# Antibody variants against the competence protein ComFB

Target, ComFB from Paenibacillaceae: MISSRDLSILNVMEPIVSHLFEDNYVKTGALKCACDKCQLDIILLTLNHLTPHYTSSQAGEAYIKAHYLEPQLQSDVLREITNAVKVIEEHPNH

Starting antibody Fv (each chain numbered sequentially, with H: marking heavy, L: light and no prefix the target): VH: QITLKESGPTLVKPTQTLTLTCTVSGFSLTSYNVNWIRQPPGKALEWLGVIFGSGMTFYNAAFMSRLTITKDNSKNQVVLTMNNMDPVDTATYYCARGLTPLLFTEPAYWGQGTLVTVSS VL: DIQMTQSPSSLSASVGDRVTITCKASQDIEDYLAWYQQKPGKAPKLLIYDASSRATGVPDRFSGSGYGTDFTFTISSLQPEDIATYFCQQYYGLRSTFGQGTKLEIK

Backbone model:
């Protein structure tokens, strides 16, 4: 049986969330705690509140990323990141 | 101490472009968002737009075609540019910083505001 | 756009009264709601954020509650210095919006 790791399957929301989180929270110094555990927990909580978008191709990845340049979709992702930051900052797992 | 101060012309003729500058101190523009809000005399507050620490912007749809917000982090300045001014745009214009560095945070630290009158 | 319907538009009350102002959002905004006090000729002052959290230095008589679409702002015992116009604001959407305001006067 081939696992998802062997099929090079990507949820395109992972790089989208990671990029928006990096640019708007990490690089801006906006986090109360920027340790690796808190950052990971924020990303995971965010991804679990978003509909995943799987692909196995560079063309599929580019298409989904281009779709998420739409301002309302970016706002929706950024709001889920903000909600996750609020949760993790109240209840850090460290 | 966190401060914001709006500066620019107080009288603008119809069709002219308004440029207002918000000069900030006590915080970094790389970390906090800055909003522009206006209030026509005797009327409700009207949100115009926001610029985030990252430089990303969002605008009120009613103004998107003629409104631009930019900033210079090193000069501690946020600039509102509004084209094609009309007498209905007469208002007190405020800049305001979000309460926290979080995105989608409410304006908490306000400038004193500047009255801009648009008339012939 | 998310509309904020604030009521009442004006209110007259006596010192010591409990005052209640409401805002209703046209869609679910979770707790992304703030309340402001504005005195004539002054910038608005933030009183309540995230629907129920009191801003630093704001007296205990001011409180907020709600989640989703229906929000309430309360002054538990009105003081003379509370004469002002009060606004709610949502910051859930791309385009933030304010309520139309409630003018509060002392009888």
């Amino acid at each position: 049986m081939i696992s998802s790791r062997d099929l090079s399957i990507l949820n395109v929301m992972e790089p989208i969330v990671s990029h928006l989180f990096e640019d708007n929270y990490v690089k801006t110094g906006a986090l109360k705690c920027a340790c690796d555990k808190c950052q990971l927990d924020i990303i995971l909580l965010t991804l679990n509140h978003l509909t995943p978008h799987y692909t196995s191709s560079q063309a599929g990845e580019a298409y989904i990323k281009a779709h998420y340049l739409e301002p309302q979709l970016q706002s929706d992702v950024l709001r889920e990141i903000t909600n996750a930051v609020k949760v993790i900052e109240e209840h850090p797992n460290h | 101490q966190i401060t914001l101060k709006e500066s620019g012309p107080t009288l603008v003729k119809p069709t002219q472009t308004l440029t207002l500058t918000c000069t900030v101190s006590g915080f970094s523009l790389t970390s906090y968002n800055v909003n522009w809000i206006r209030q026509p005399p005797g009327k409700a507050l009207e949100w115009l737009g926001v610029i985030f620490g990252s430089g990303m912007t969002f605008y009120n749809a009613a103004f998107m075609s003629r409104l631009t917000i930019t900033k210079d982090n090193s000069k501690n300045q946020v600039v509102l540019t509004m084209n094609n001014m009309d007498p209905v745009d007469t208002a007190t214009y405020y800049c305001a910083r979000g309460l926290t560095p979080l995105l989608f945070t409410e304006p908490a630290y306000w400038g004193q505001g500047t009255l801009v009158t648009v008339s012939s | 756009d998310i509309q904020m319907t604030q009521s009442p538009s004006s209110l007259s009350a006596s010192v010591g009264d409990r005052v209640t102002i409401t805002c209703k959002a046209s869609q679910d905004i979770e707790d992304y709601l703030a309340w402001y006090q504005q005195k004539p000729g002054k910038a608005p002052k933030l009183l309540i954020y995230d629907a129920s959290s009191r801003a630093t230095g704001v007296p205990d008589r001011f409180s907020g509650s709600g989640y989703g679409t229906d929000f309430t702002f309360t002054i538990s015992s009105l003081q003379p210095e509370d004469i002002a116009t009060y606004f709610c604001q949502q910051y859930y959407g791309l385009r933030s919006t304010f309520g139309q305001g409630t003018k509060l006067e002392i009888k």

Every structure and binding outcome described here comes from computational prediction rather than measurement.

## The heavy-chain loops

Q: H:Ser54, in CDR-H2, rests against Asn24 and hydrogen-bonds to it. What does H:Ser54→Arg do?

A: The mutant is predicted to bind more weakly than its parent, the best design so far. Arginine lies against Asp23 and Thr28, and both the Asn24 bond and a backbone bond from H:Leu103 to Tyr25 disappear. Its positive charge also comes near Lys27, so repulsion may add to the cost.

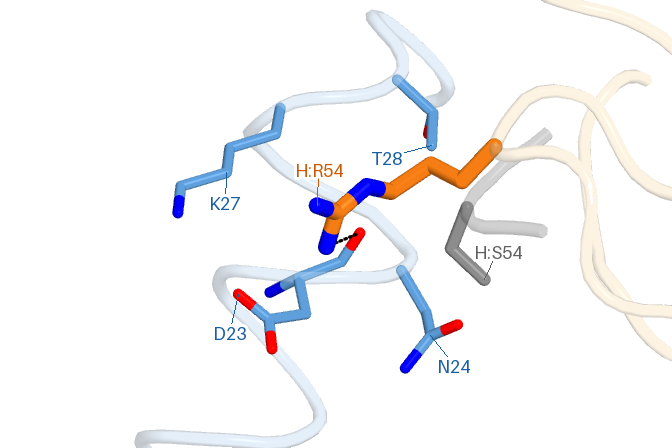
H:Ser54→Arg beside Asp23, Asn24, Lys27 and Thr28, with the old side chain gray, the new one orange and target residues blue. Dashes in these pictures mark polar contacts in a single prediction; only those that persist from model to model count as bonds in the text.

Q: In CDR-H3, H:Leu102 touches Tyr25, Thr82, Val85 and Lys86, while H:Leu103 meets Asn24, Tyr25 and Leu78. How does H:Leu102→Trp/H:Leu103→Phe fare?

A: The pair is predicted to diminish binding. Tryptophan trades Thr82 for Ala30, hydrogen-bonding to its backbone, and phenylalanine keeps the old partners. L:Asp31 gains a salt bridge to Lys86, while L:Leu94 leaves Ser75. These contacts do not readily explain the decline.

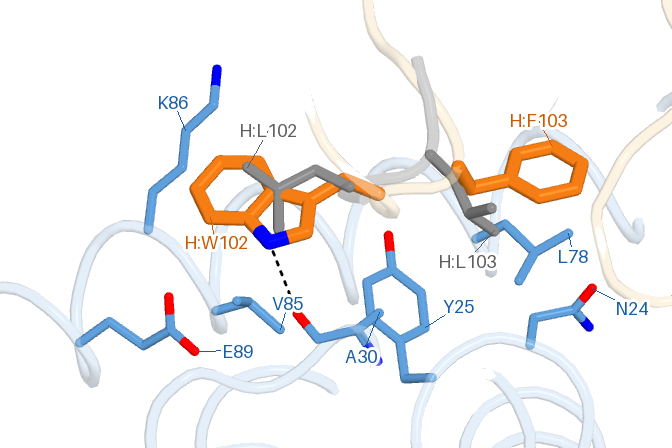
H:Leu102→Trp/H:Leu103→Phe among Asn24, Tyr25, Ala30, Leu78 and Lys86.

Q: H:Phe104, also in CDR-H3, lies against Ser75, Leu78 and Arg79 on a target helix. What follows from H:Phe104→Arg?

A: This mutant is predicted to bind far more weakly, and it cannot be placed reliably on the target. A flexible, positive side chain is probably a poor substitute for a ring beside nonpolar Leu78 and positive Arg79.

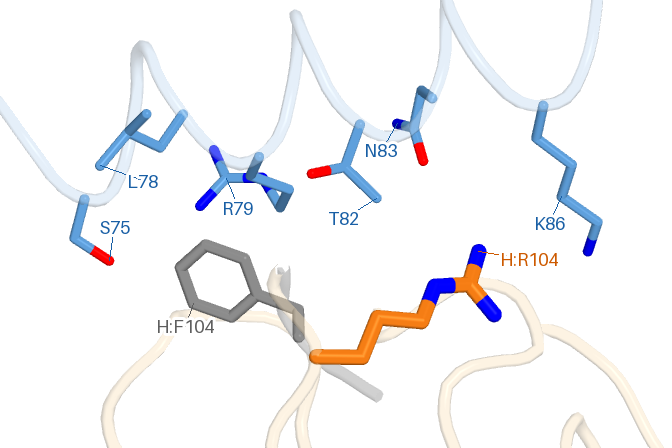
H:Phe104→Arg with Ser75, Leu78, Arg79 and Thr82.

## CDR-L3 and CDR-H2 along the helix

Q: H:Phe58 grazes Pro71, and L:Leu94 sits against Pro71 and Ser75. What happens with H:Phe58→Met/L:Leu94→Val?

A: Predicted binding is about the same, so the parent stays. Methionine reaches Ser75 and valine touches Gln72, perhaps exchanging one modest patch of packing for another.

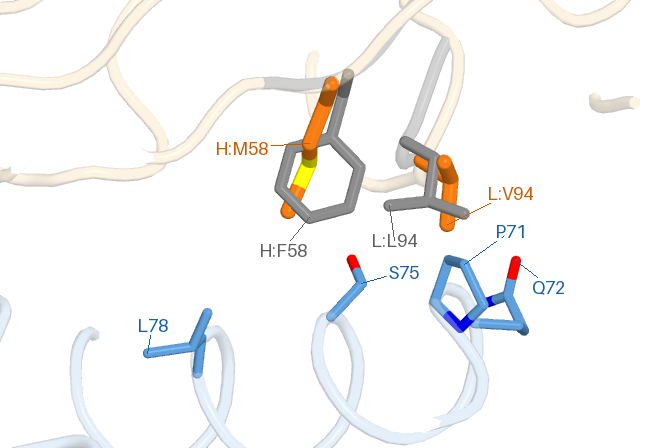
H:Phe58→Met/L:Leu94→Val near Pro71, Gln72, Ser75 and Leu78.

Q: L:Gly93 has no consistent contact with the target. What does L:Gly93→Asn do?

A: It is predicted to boost binding and is carried forward. Asparagine only brushes Gln72, Ser75 and Arg79, but the L:Leu94 backbone now bonds to Ser75 and H:Phe58 settles on Pro71. CDR-H3 gives up its Val85 contact and its backbone bond to Tyr25. Replacing flexible glycine may steady CDR-L3 against the helix.

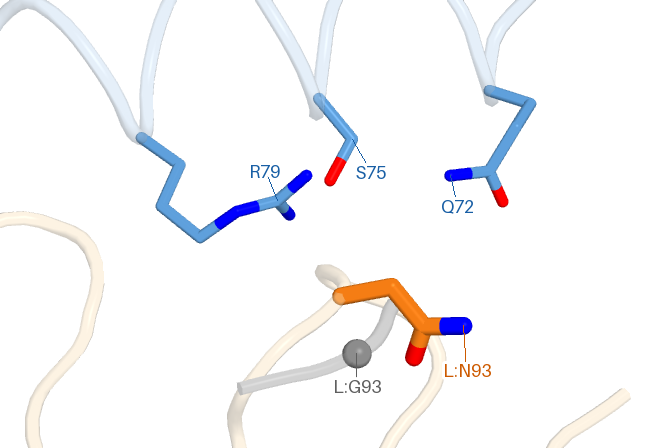
L:Gly93→Asn beside Gln72, Ser75 and Arg79.

Q: H:Phe58 now rests on Pro71, while L:Tyr92 lies against Arg79 and bonds to it through its own backbone. How does H:Phe58→Ile/L:Tyr92→Arg compare?

A: The mutant is predicted to bind much more weakly. Isoleucine keeps Pro71, and arginine retains the Arg79 contacts while adding a salt bridge to Asp76. However, the antibody shifts, breaking the bonds from H:Ser31 to Thr28 and H:Ser54 to Asn24. Repulsion between L:Arg92 and Arg79 is a plausible cause, though neither change is tested alone.

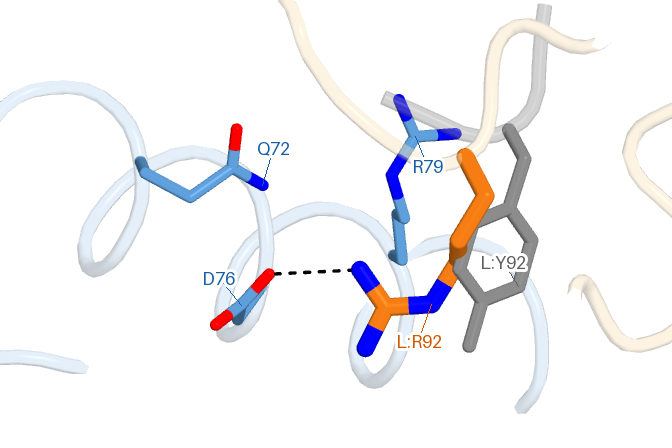
L:Tyr92→Arg with Gln72, Asp76 and Arg79.

## The rim and neighbouring loop positions

Q: H:Asn33, in CDR-H1, makes no lasting target contact, and L:Glu30, in CDR-L1, only skims Asn83. What comes of H:Asn33→Ala/L:Glu30→Arg?

A: Together they are predicted to boost binding, and this mutant becomes the parent. Arginine forms a salt bridge with Glu80, although it also nears Arg79. Alanine stays off the target. CDR-H2 gains packing against Leu20, Gln74 and Leu78, while L:Leu94 loses its Ser75 bond. Either the charge pairing or an indirect effect of alanine could be responsible.

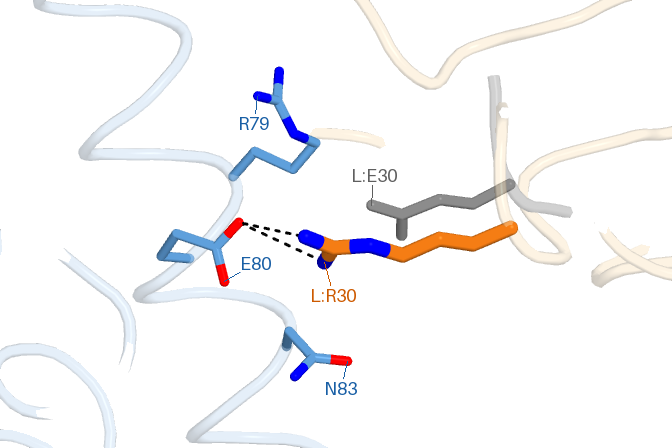
L:Glu30→Arg near Arg79, Glu80 and Asn83.

Q: H:Phe52, in CDR-H2, lightly touches Asn24 and Leu78. What about H:Phe52→Leu?

A: The mutant is predicted to bind more tightly, and the change is kept. Leucine brushes the same residues. The bond from L:Leu94 to Ser75 returns, while H:Phe58 leaves Leu78 and L:Asp50 loses its salt bridge to Lys86. The contacts offer no clear explanation, though a smaller side chain may let nearby loops settle.

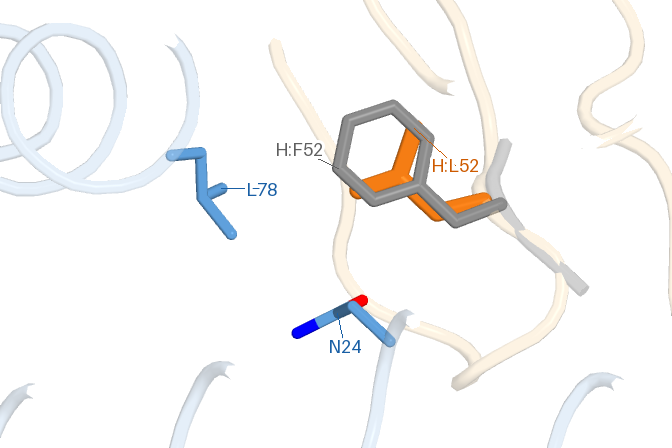
H:Phe52→Leu beside Asn24 and Leu78.

Q: H:Met56 contacts Leu20 and Gln74, and H:Leu103 nestles among Asn24, Tyr25 and Leu78. What is the effect of H:Met56→Leu/H:Leu103→Pro?

A: Predicted binding hardly moves, and the parent is retained. H:Leu56 makes only glancing contacts, proline keeps just Tyr25, and CDR-L3 loses hydrogen bonds. New packing may compensate, with H:Phe58 meeting Ser75 and Leu78, and H:Pro101 meeting Gly29.

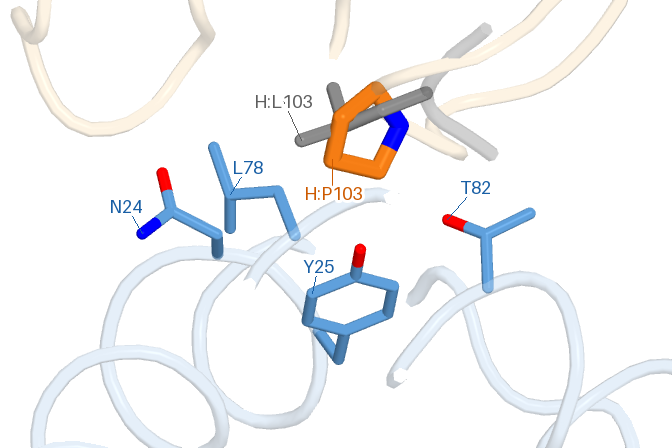
H:Leu103→Pro with Asn24, Tyr25, Leu78 and Thr82.

Q: H:Glu106, in CDR-H3, has no regular target partner, while L:Arg30 pairs with Glu80 close to Arg79. How does H:Glu106→Pro/L:Arg30→Glu fare?

A: This mutant is predicted to bind more tightly and takes over as parent. Proline stays clear of the target, and the restored glutamate merely grazes Asn83, so the Glu80 salt bridge appears dispensable. Proline might stiffen CDR-H3, but its effect cannot be separated from that of removing a positive charge near Arg79.

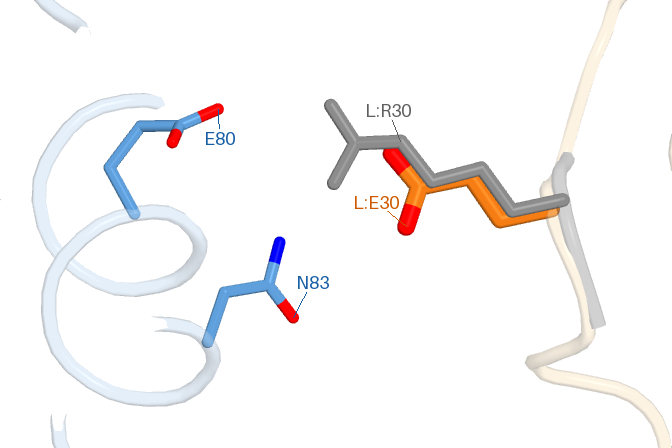
L:Arg30→Glu near Glu80 and Asn83.

## The CDR3 loops

Q: L:Tyr92 holds Arg79 through packing and a backbone hydrogen bond. What does L:Tyr92→Trp do?

A: It leaves predicted binding essentially unchanged and is not kept. Tryptophan preserves both interactions, while L:Asn93 swaps a bond to Arg79 for one to Ser75. Either aromatic ring seems to offer Arg79 a suitable flat surface.

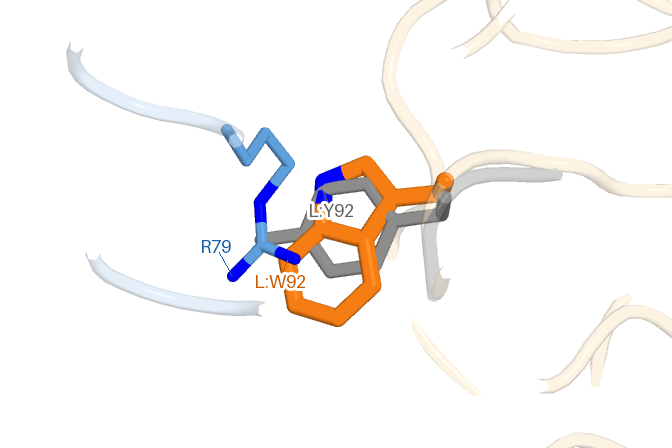
L:Tyr92→Trp beside Arg79.

Q: In this parent, H:Leu102 leans on Tyr25. What happens with H:Leu102→Phe?

A: The mutant is predicted to bind about as tightly, so leucine stays. The ring adds Ala30, Val85 and Lys86, and the H:Leu103 backbone bonds to Tyr25 again. There appears to be room here, but the extra contacts bring no evident benefit.

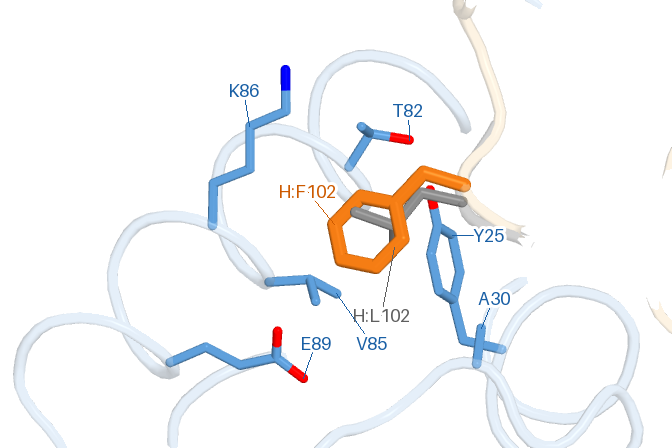
H:Leu102→Phe among Tyr25, Ala30, Val85 and Lys86.

Q: H:Phe104 now spans Ser75, Leu78, Arg79 and Thr82. How does H:Phe104→Thr compare?

A: The change is predicted to diminish binding sharply. Threonine reaches only Arg79, and L:Asn93 loses its bond to that residue. Although L:Asp50 regains its salt bridge to Lys86, the short side chain probably cannot cover the helix as the ring does.

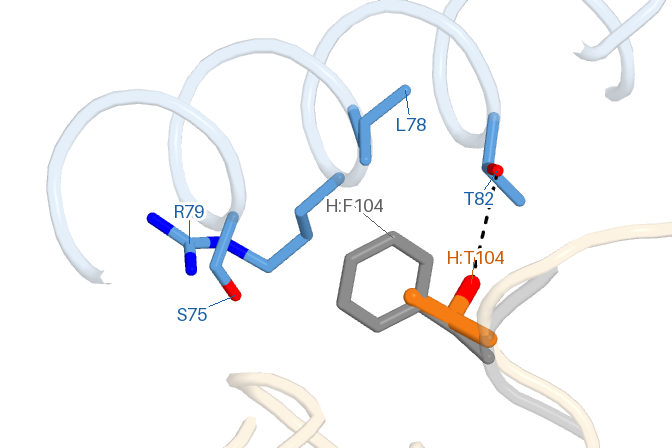
H:Phe104→Thr with Ser75, Leu78, Arg79 and Thr82.

Q: H:Pro101 sits against Ala30 in a target loop. What follows from H:Pro101→Trp?

A: The mutant is predicted to bind more weakly. Tryptophan keeps Ala30, bonds to its backbone and reaches Lys32, and other heavy-chain residues gain packing. Contacts alone do not account for the result; proline's rigidity may help shape CDR-H3.

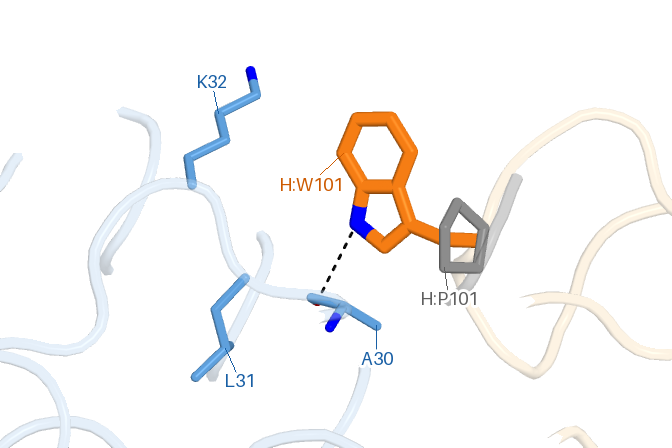
H:Pro101→Trp near Ala30, Leu31 and Lys32.

Q: H:Phe104 covers Ser75, Leu78, Arg79 and Thr82, and L:Asn93 hydrogen-bonds to Gln72 and Arg79. What comes of H:Phe104→Arg/L:Asn93→Thr?

A: The pair is predicted to diminish binding greatly, and no dependable bound arrangement emerges. H:Phe104→Arg does the same alone in an earlier parent, so it probably suffices here, leaving threonine's effect unknown.

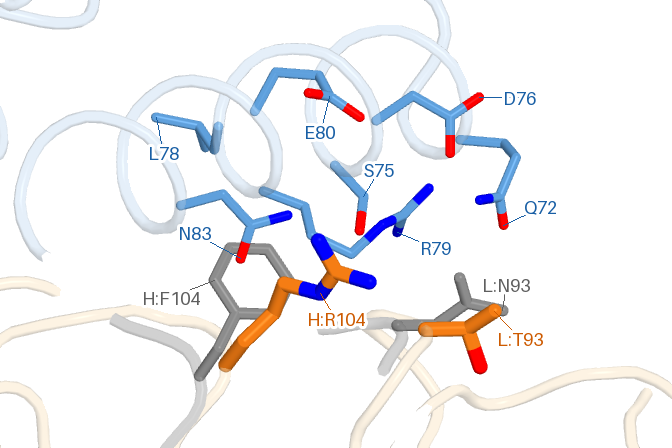
H:Phe104→Arg/L:Asn93→Thr overlaid on the parent's pose, with Gln72, Ser75, Leu78 and Arg79.

## The interface as a whole

The best design carries H:Asn33→Ala/H:Phe52→Leu/H:Glu106→Pro/L:Gly93→Asn. It is predicted to bind far more tightly than the starting antibody, with a confidently modelled interface.

Its sequence: VH: QITLKESGPTLVKPTQTLTLTCTVSGFSLTSYAVNWIRQPPGKALEWLGVILGSGMTFYNAAFMSRLTITKDNSKNQVVLTMNNMDPVDTATYYCARGLTPLLFTPPAYWGQGTLVTVSS VL: DIQMTQSPSSLSASVGDRVTITCKASQDIEDYLAWYQQKPGKAPKLLIYDASSRATGVPDRFSGSGYGTDFTFTISSLQPEDIATYFCQQYYNLRSTFGQGTKLEIK

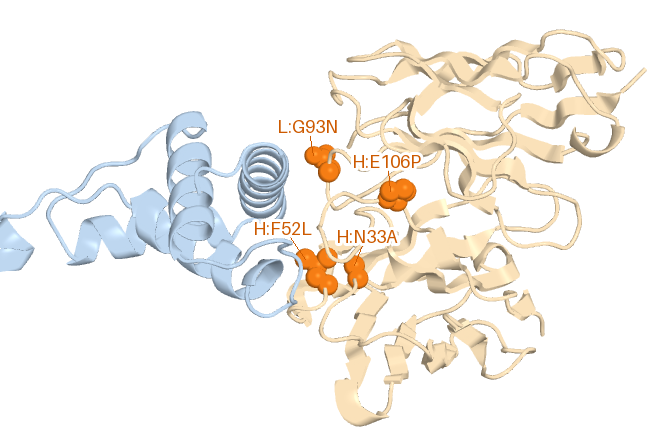
The final complex, with ComFB pale blue, the antibody pale orange and side chains that differ from the start as orange spheres.

The predictions favor a binder that covers the helical surface around Leu78 and Arg79. Phenylalanine at H:104 is the clearest requirement, as both arginine and threonine cost heavily. They also favor an aromatic ring at L:92 against Arg79, asparagine at L:93 within bonding reach of Gln72 and Arg79, and leucine over phenylalanine at H:52. On the patch from Asn24 to Ala30, they prefer a small hydrogen-bonding serine at H:54 and proline at H:101, while leucines at H:102 and H:103 suffice against Tyr25. H:Ala33 and H:Pro106 are supported only as parts of paired changes.

The predictions argue against arginine at H:54 or H:104 and, less certainly, at L:92. They also give no support to enlarging CDR-H3 side chains simply to add contacts.